# Recognizing a helical surface of ClpS with a nanobody

The site on the bacterial Clp protease adapter ClpS mixes two kinds of chemistry. Its helices expose aliphatic and aromatic side chains beside both acidic and basic ones. A binder must cover the nonpolar surface without crowding it, while leaving the charged groups either hydrated or suitably paired.

Target sequence: MSEDDKSPRRIKPDRDGQTAVLDRPKLKRPPLYKVILLNDDYTTQEFVVLILRKFFQKNMEQSIELMRAVHNTGRGVAGVYPYDIAVTKVKQVENLAQQFEMPLRLTIEAE

Starting nanobody: QVQLQESGGGSVQPGGSLTLSCAASGYDIIPPVMGWFRQAPGKENEGVAAISLVFGTTTYADSVKGRFTISRDNAKDTVYLRMNSLKPEDTAIYYCASSVAGGYGRDGFNYWGQGTQVTVSS

The two are predicted to dock like this:
Amino acid sequence: MSEDDKSPRRIKPDRDGQTAVLDRPKLKRPPLYKVILLNDDYTTQEFVVLILRKFFQKNMEQSIELMRAVHNTGRGVAGVYPYDIAVTKVKQVENLAQQFEMPLRLTIEAE
Amino acid sequence: QVQLQESGGGSVQPGGSLTLSCAASGYDIIPPVMGWFRQAPGKENEGVAAISLVFGTTTYADSVKGRFTISRDNAKDTVYLRMNSLKPEDTAIYYCASSVAGGYGRDGFNYWGQGTQVTVSS
């Protein structure tokens, strides 16, 4: 059974007056996208913490934890957003990184 | 935009002490590294001390180690340079600077204060 169509169904009477299966309204959530930070050898740890706090609403402890995860595993999820917001976040970070000559890269993946 | 304002400069005799303050404003997230640089007459600008506001680590120029201490109040947007055992060679204009990208060399510091004069003489 497709997970995209799992919505609660309401019970409706059928034409014969017998109890019918509840016909649940279909729930369509907007697609969400992960914004992914990729590790590199040149972007400073302080810069990664800065962008996480500035653009992804992480506090200091959360930002350090994620920065270290990106360093140790090669990648990390900075946040999950609707597509237009995810694109905006990537552009904001890329603009700041270019200003300060950081090669930091971000990607967007469907959740 | 980031603005940095130094205070605490002045004249003192050799062996004396001064504490410089740098108030930072105009940002939504404080820059992750702040530091002090100085320029004596006829000399190039040189790094004195820097502190990471993320990790708390400090660095010092060899000429000031053991005499100067950089610190920050975590509740304030202010960085301090406590200067003890001052020498005539410490006479300079002292500049506060901040690094958005987290670099520690002079080229990594993006915003600069106007400077405060420190004079050490008899």

Residues are numbered sequentially along each chain, not by an antibody convention. All structures and binding effects here are computational predictions, with no experimental measurement behind them.

At the outset, the binder's CDR1 loop lies against target L50, R53 and K54, CDR2 meets E46 and nearby nonpolar residues, and CDR3 reaches T44 and F100. Each design is made from, and compared with, the current lead, which is initially the starting nanobody.

## F55R, G102R and N110S

Binder F55 in CDR2 rests on target Q45, E46 and M67. In CDR3, G102 grazes T44 and E46, and N110 lies against F100. With all three replaced, the design ranks far worse and has no reliable pose. Exchanging an aromatic ring for a charge may be costly, but the effects cannot be separated.

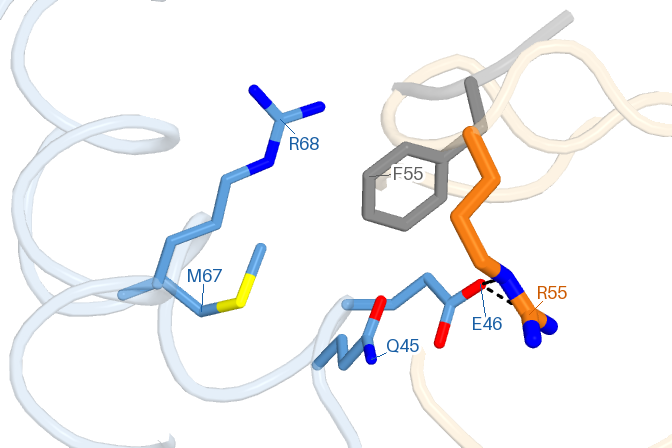
Binder F55R beside target Q45, E46, M67 and R68, with the old side chain gray, the new one orange and target residues blue, as in all close-ups. The close-ups each come from a single predicted structure, whose polar contacts are dashed; the description keeps to bonds found in a majority of the models.

## I30G, G105R and G108S

Binder I30 in CDR1 only brushes target L50, while G105 and G108 in CDR3 make no lasting contact. Predicted binding is improved, and this design becomes the current lead. The replaced positions remain peripheral, but binder F55 now also reaches target I64. The loops may settle differently, though no single replacement can be credited.

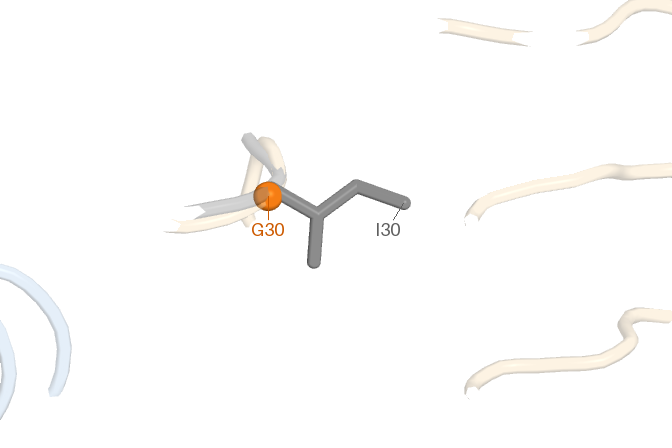
Binder I30G, with no target residue near enough to be drawn.

## I29A

Binder I29 in CDR1 nestles against target L50, R53 and K54. Shortening it to alanine weakens predicted binding, so the lead stands. A29 retains only K54. A methyl group probably cannot cover the leucine and the hydrocarbon stems of the basic residues as isoleucine does.

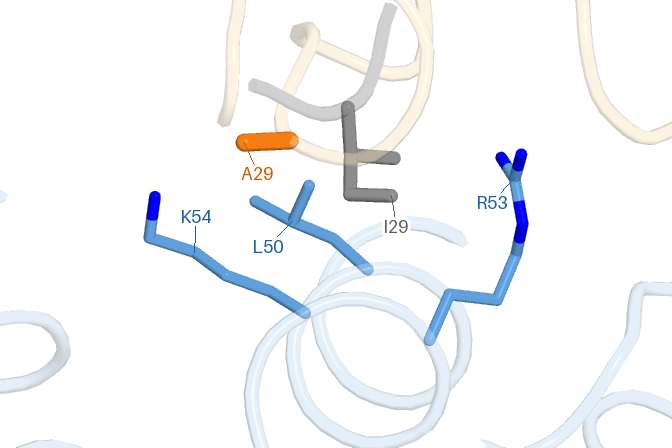
Binder I29A with target L50, R53 and K54.

## V54T and V100R

Binder V54 in CDR2 contacts target E46, V49 and I64, and binder V100 in CDR3 contacts target F100. The pair of replacements ranks worse and is dropped. T54 keeps only V49, while R100 still meets F100 but brings positive charge close to target K54. Lost nonpolar contact and repulsion are both plausible causes.

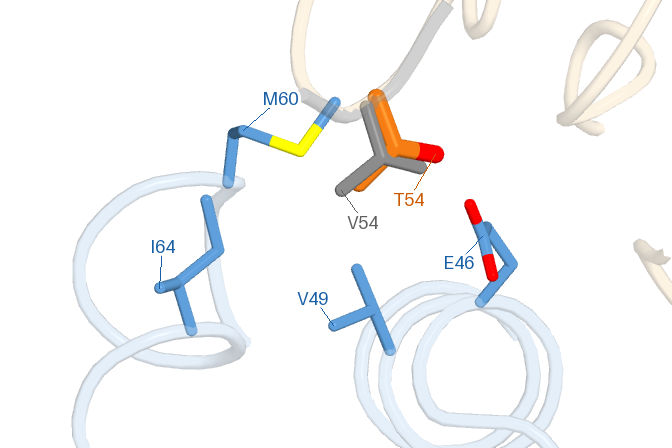
Binder V54T with target E46, V49, M60 and I64.

## A101I, G102D and Y104E

In CDR3, A101 hydrogen-bonds through its backbone to target T44 and touches F100. Binder G102 skims T44 and E46, and Y104 is only marginally in contact with E46 in this lead. Predicted binding is greatly reduced, and no dependable complex emerges. New carboxylates near E46 could be repelled, and isoleucine could crowd the approach to T44.

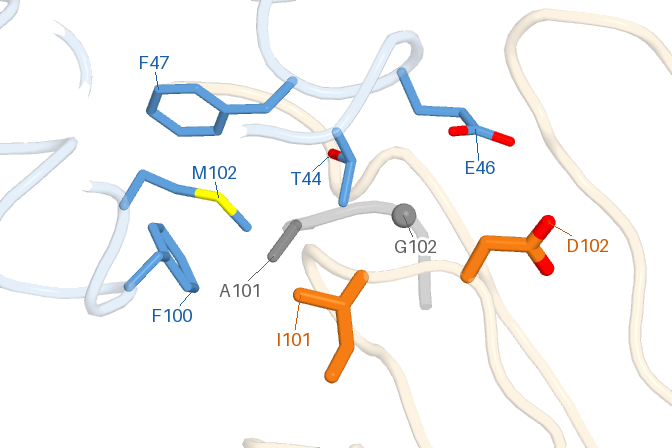
Binder A101I and G102D with target T44, E46, F47, F100 and M102.

## V54P and G102R

Binder V54 sits against target E46, V49 and I64, and G102 at the fringe of T44 and E46. This design ranks far worse, with its placement unresolved. Proline restricts the backbone and removing glycine reduces its freedom, so either loop might be distorted.

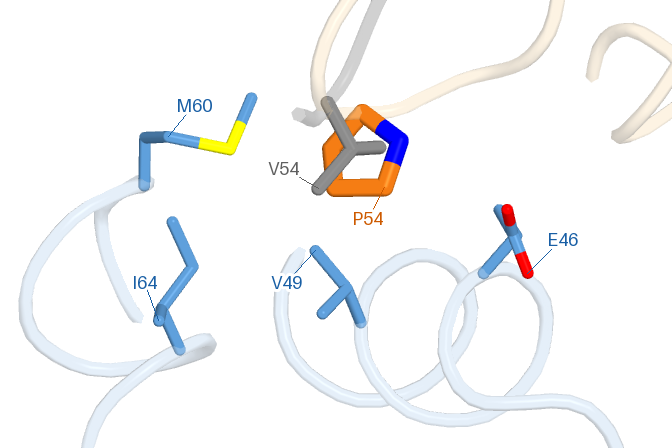
Binder V54P with target E46, V49, M60 and I64.

## G30R and S52N

Binder G30 lies at the edge of target L50, and S52 in CDR2 hydrogen-bonds to E46. Replacing both makes predicted binding much weaker and leaves the pose uncertain. Asparagine may be too long to reproduce the serine's bond, or arginine may be repelled by target R53.

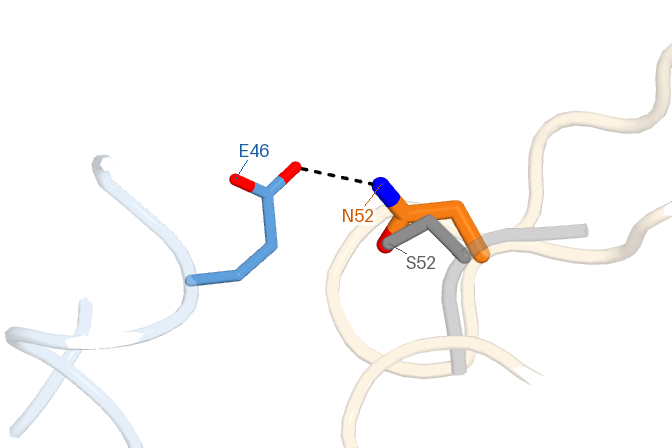
Binder S52N with target E46.

## P32A and A101G

Binder P32 in CDR1 presses on target E46 and L50, while A101 contacts F100 and makes the backbone bond to T44. The design ranks better and takes over as the current lead.

A32 keeps E46 and G101 keeps the T44 bond, but their other contacts lapse. Binder I29 gains target L96 and leaves R53, and V54 loses I64. Smaller residues may let the loops seat more comfortably, although the contribution of each is unknown.

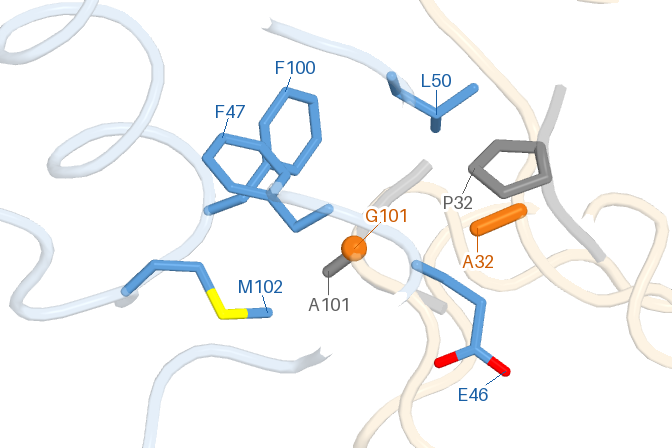
Binder A101G and P32A with target E46, F47, L50, F100 and M102.

## A32W

Binder A32 lies against target E46. With tryptophan in its place, predicted binding falls sharply and no trustworthy pose is found. The indole ring is probably too large for the space between the loop and the helix.

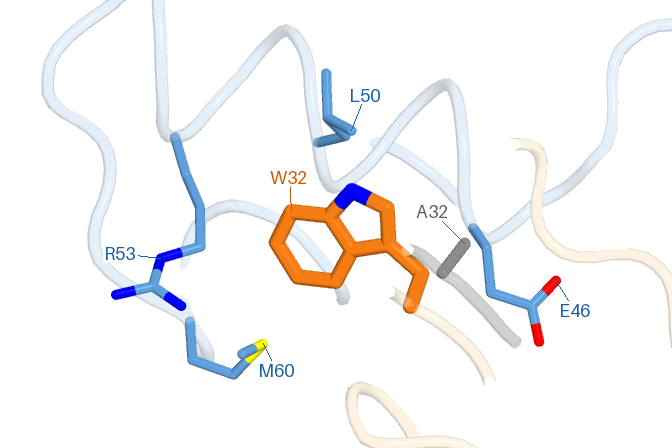
Binder A32W with target E46, L50, R53 and M60.

## Y104R

In the current lead, binder Y104 hydrogen-bonds to target E46. Arginine gives stronger predicted binding and is carried forward. R104 only grazes E46, so a salt bridge does not account for the gain. Binder S52 now fits more closely against E46, and positive charge near that carboxylate may also help.

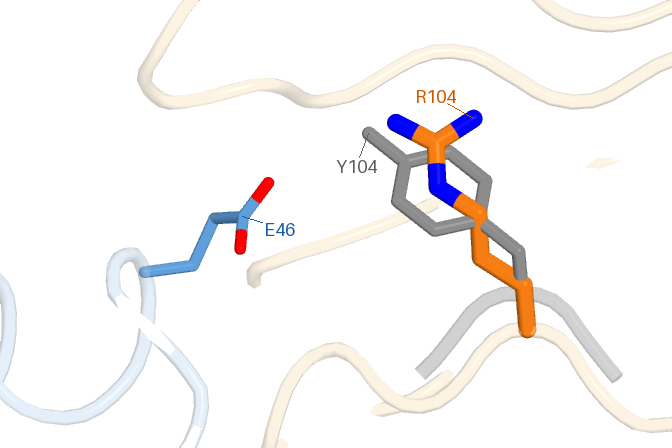
Binder Y104R with target E46.

## D28R

Binder D28 in CDR1 holds target K54 through a salt bridge and a backbone hydrogen bond. Reversing its charge ranks far worse. The backbone bond survives, but the salt bridge is gone, the binder shifts, and S52 loses its close fit against E46. The likely cause is that attraction to the lysine has become repulsion.

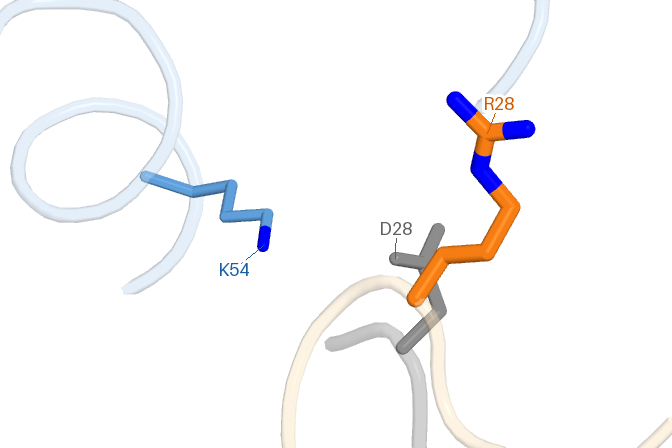
Binder D28R with target K54.

## I29F

Binder I29 now fits among target L50, I51, K54 and L96. Predicted binding is much weaker with phenylalanine. F29 touches only R53 and K54, and D28 loses its backbone bond to K54. A new salt bridge from binder R104 to E46 does not compensate. The flat ring seems unable to enter the recess that accepts a branched chain.

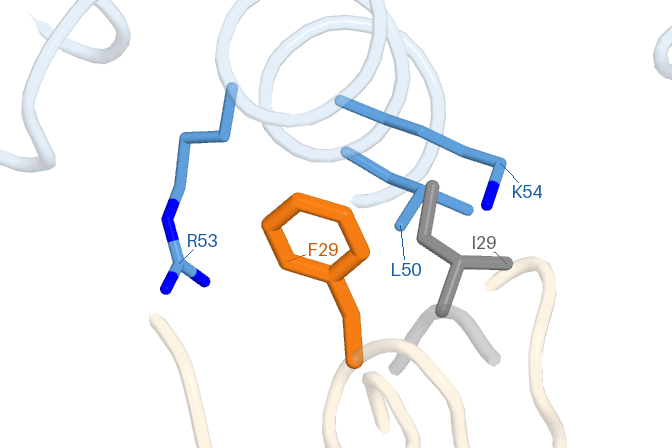
Binder I29F with target L50, R53 and K54, the old binder laid onto the new pose.

## D28E and A32L

Binder D28 pairs with target K54, and A32 touches E46. Lengthening both side chains produces a design that ranks far worse. L32 spreads across E46, F47, L50 and F100, yet E28 has no stable partner, and binder I29 and N110 lose I51 and F100, respectively. The R104 bridge to E46 appears again. Leucine may wedge the surfaces apart, or glutamate may misplace its charge.

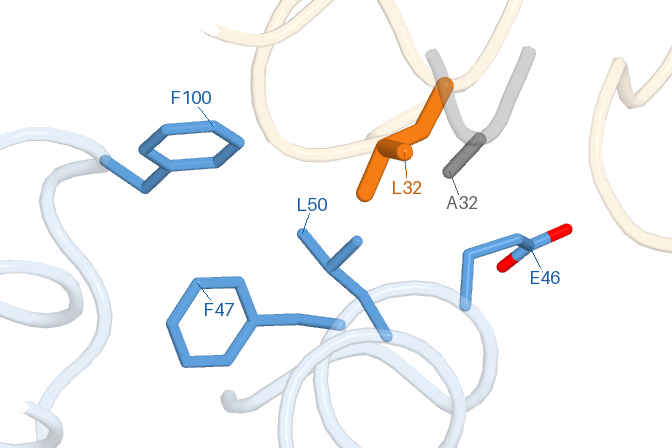
Binder A32L with target E46, F47, L50 and F100.

## I29Y and G102E

Binder I29 occupies its site among target L50, I51, K54 and L96, and G102 lightly touches T44. The replacements greatly reduce predicted binding, and the binder finds no well-defined position. Tyrosine probably shares the shape problem of phenylalanine, though the added acid may contribute.

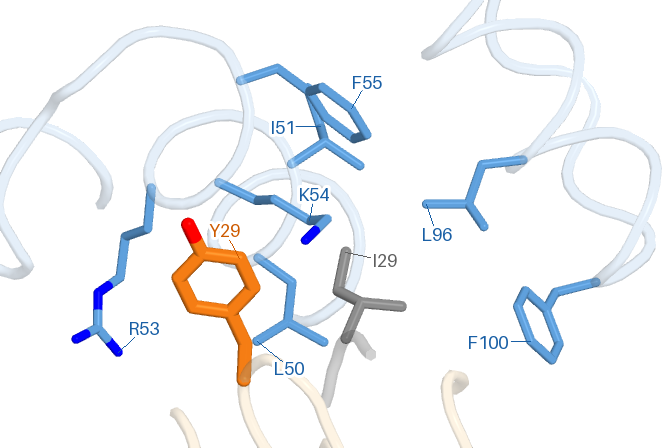
Binder I29Y with target L50, I51, R53, K54, F55, L96 and F100, the variant laid onto the earlier design's pose.

## P31I

Binder P31 in CDR1 makes only glancing contact with target L50. Isoleucine here ranks far worse. I31 has no persistent contact, D28 loses both its links to K54, and I29 leaves I51, although R104 again bridges to E46. Proline probably shapes the loop so that its neighbors can reach the target.

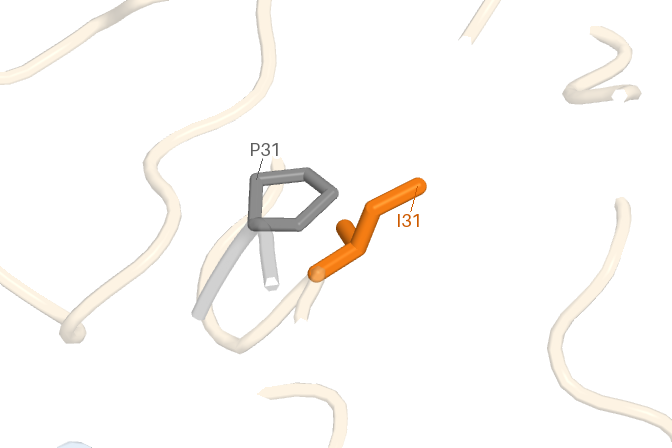
Binder P31I, with no target residue near enough to be drawn.

## L53T

Binder L53 in CDR2 has no regular contact with the target. Threonine improves predicted binding and joins the current lead. T53 also stays clear of the target, so the contacts do not explain the gain.

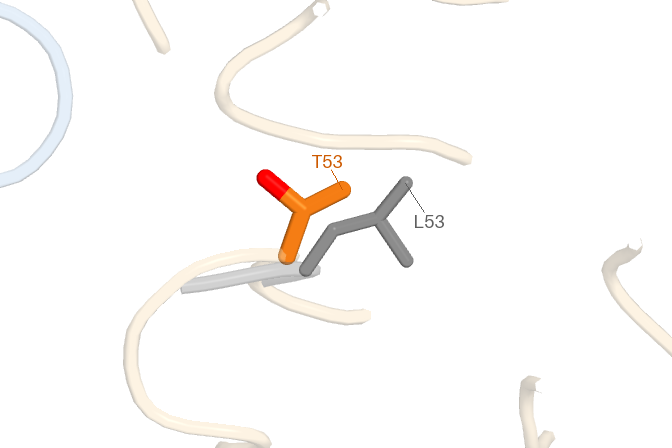
Binder L53T, with no target residue near enough to be drawn.

## G30E and V100I

Binder G30 is barely within reach of target L50, and V100 rests on target F100. Together the replacements rank better, and both are kept. E30 lies along L50 and forms a salt bridge with R53, while I100 maintains the aromatic contact. Glutamate appears to suit this mixed patch, offering methylenes to the leucine and charge to the arginine, but isoleucine may share the credit.

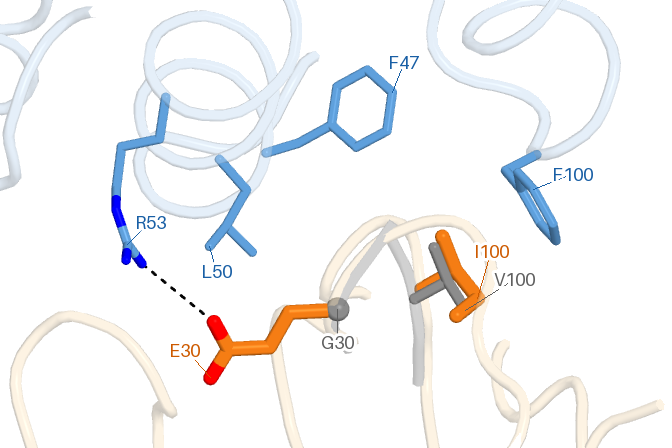
Binder V100I and G30E with target F47, L50, R53 and F100.

## F55G and I100L

Binder F55 covers target Q45, E46, I64 and M67, and I100 meets target F100. Predicted binding becomes far weaker. L100 still reaches F100, but G55 scarcely touches Q45 and E46. The binder shifts, D28 loses its backbone bond to K54, and I29 leaves L50 and I51. Removing the ring is the likelier cause, though it is not tested alone.

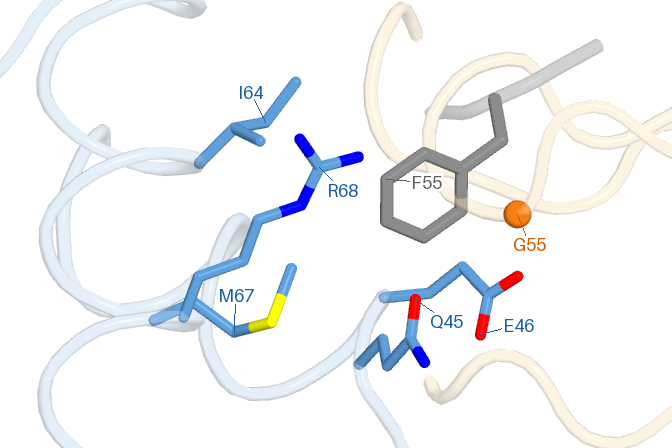
Binder F55G with target Q45, E46, I64, M67 and R68.

## The final design

The best design overall is the lead obtained with G30E and V100I. Relative to the start it carries I30E, P32A, L53T, V100I, A101G, Y104R, G105R and G108S. It ranks far better than the starting nanobody, and its interface is predicted with confidence.

Final sequence: QVQLQESGGGSVQPGGSLTLSCAASGYDIEPAVMGWFRQAPGKENEGVAAISTVFGTTTYADSVKGRFTISRDNAKDTVYLRMNSLKPEDTAIYYCASSIGGGRRRDSFNYWGQGTQVTVSS

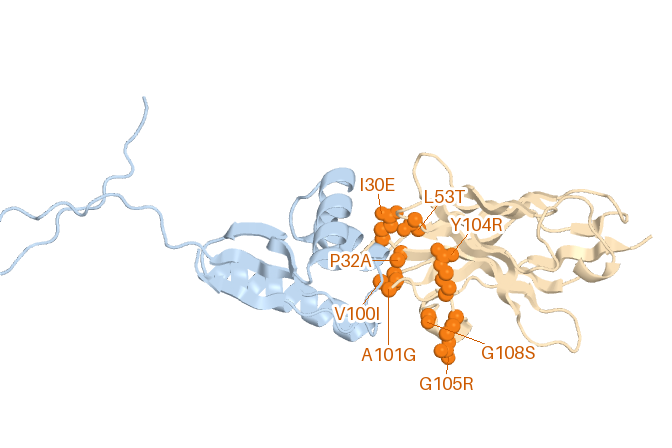
The final complex, with the target pale blue, the binder pale orange and side chains that differ from the start as orange spheres.

## What this target wants from a binder

The predictions favor nonpolar side chains of fitting shape. Binder position 29 prefers isoleucine to alanine or an aromatic ring among target L50, I51, K54 and L96. Binder V54 and F55 cover the patch around target V49, I64 and M67, while I100 and N110 meet target F100.

Acidic residues in CDR1 are favored near the target's basic residues, with E30 paired to R53 and D28 beside K54, although D28 retains only its backbone bond in the final model. Binder S52 hydrogen-bonds to target E46, and the G101 backbone to T44. Proline at binder 31, a small residue at 32, threonine at 53 and arginine at 104 complete the preferred pattern.

The predictions argue against positive charge near target K54, bulk at binder position 32 and loss of the ring at 55. Every design with a charge at binder 102 also fares poorly, though always alongside other replacements. An added contact appears to be worth little if it displaces the CDR1 loop from the target helix.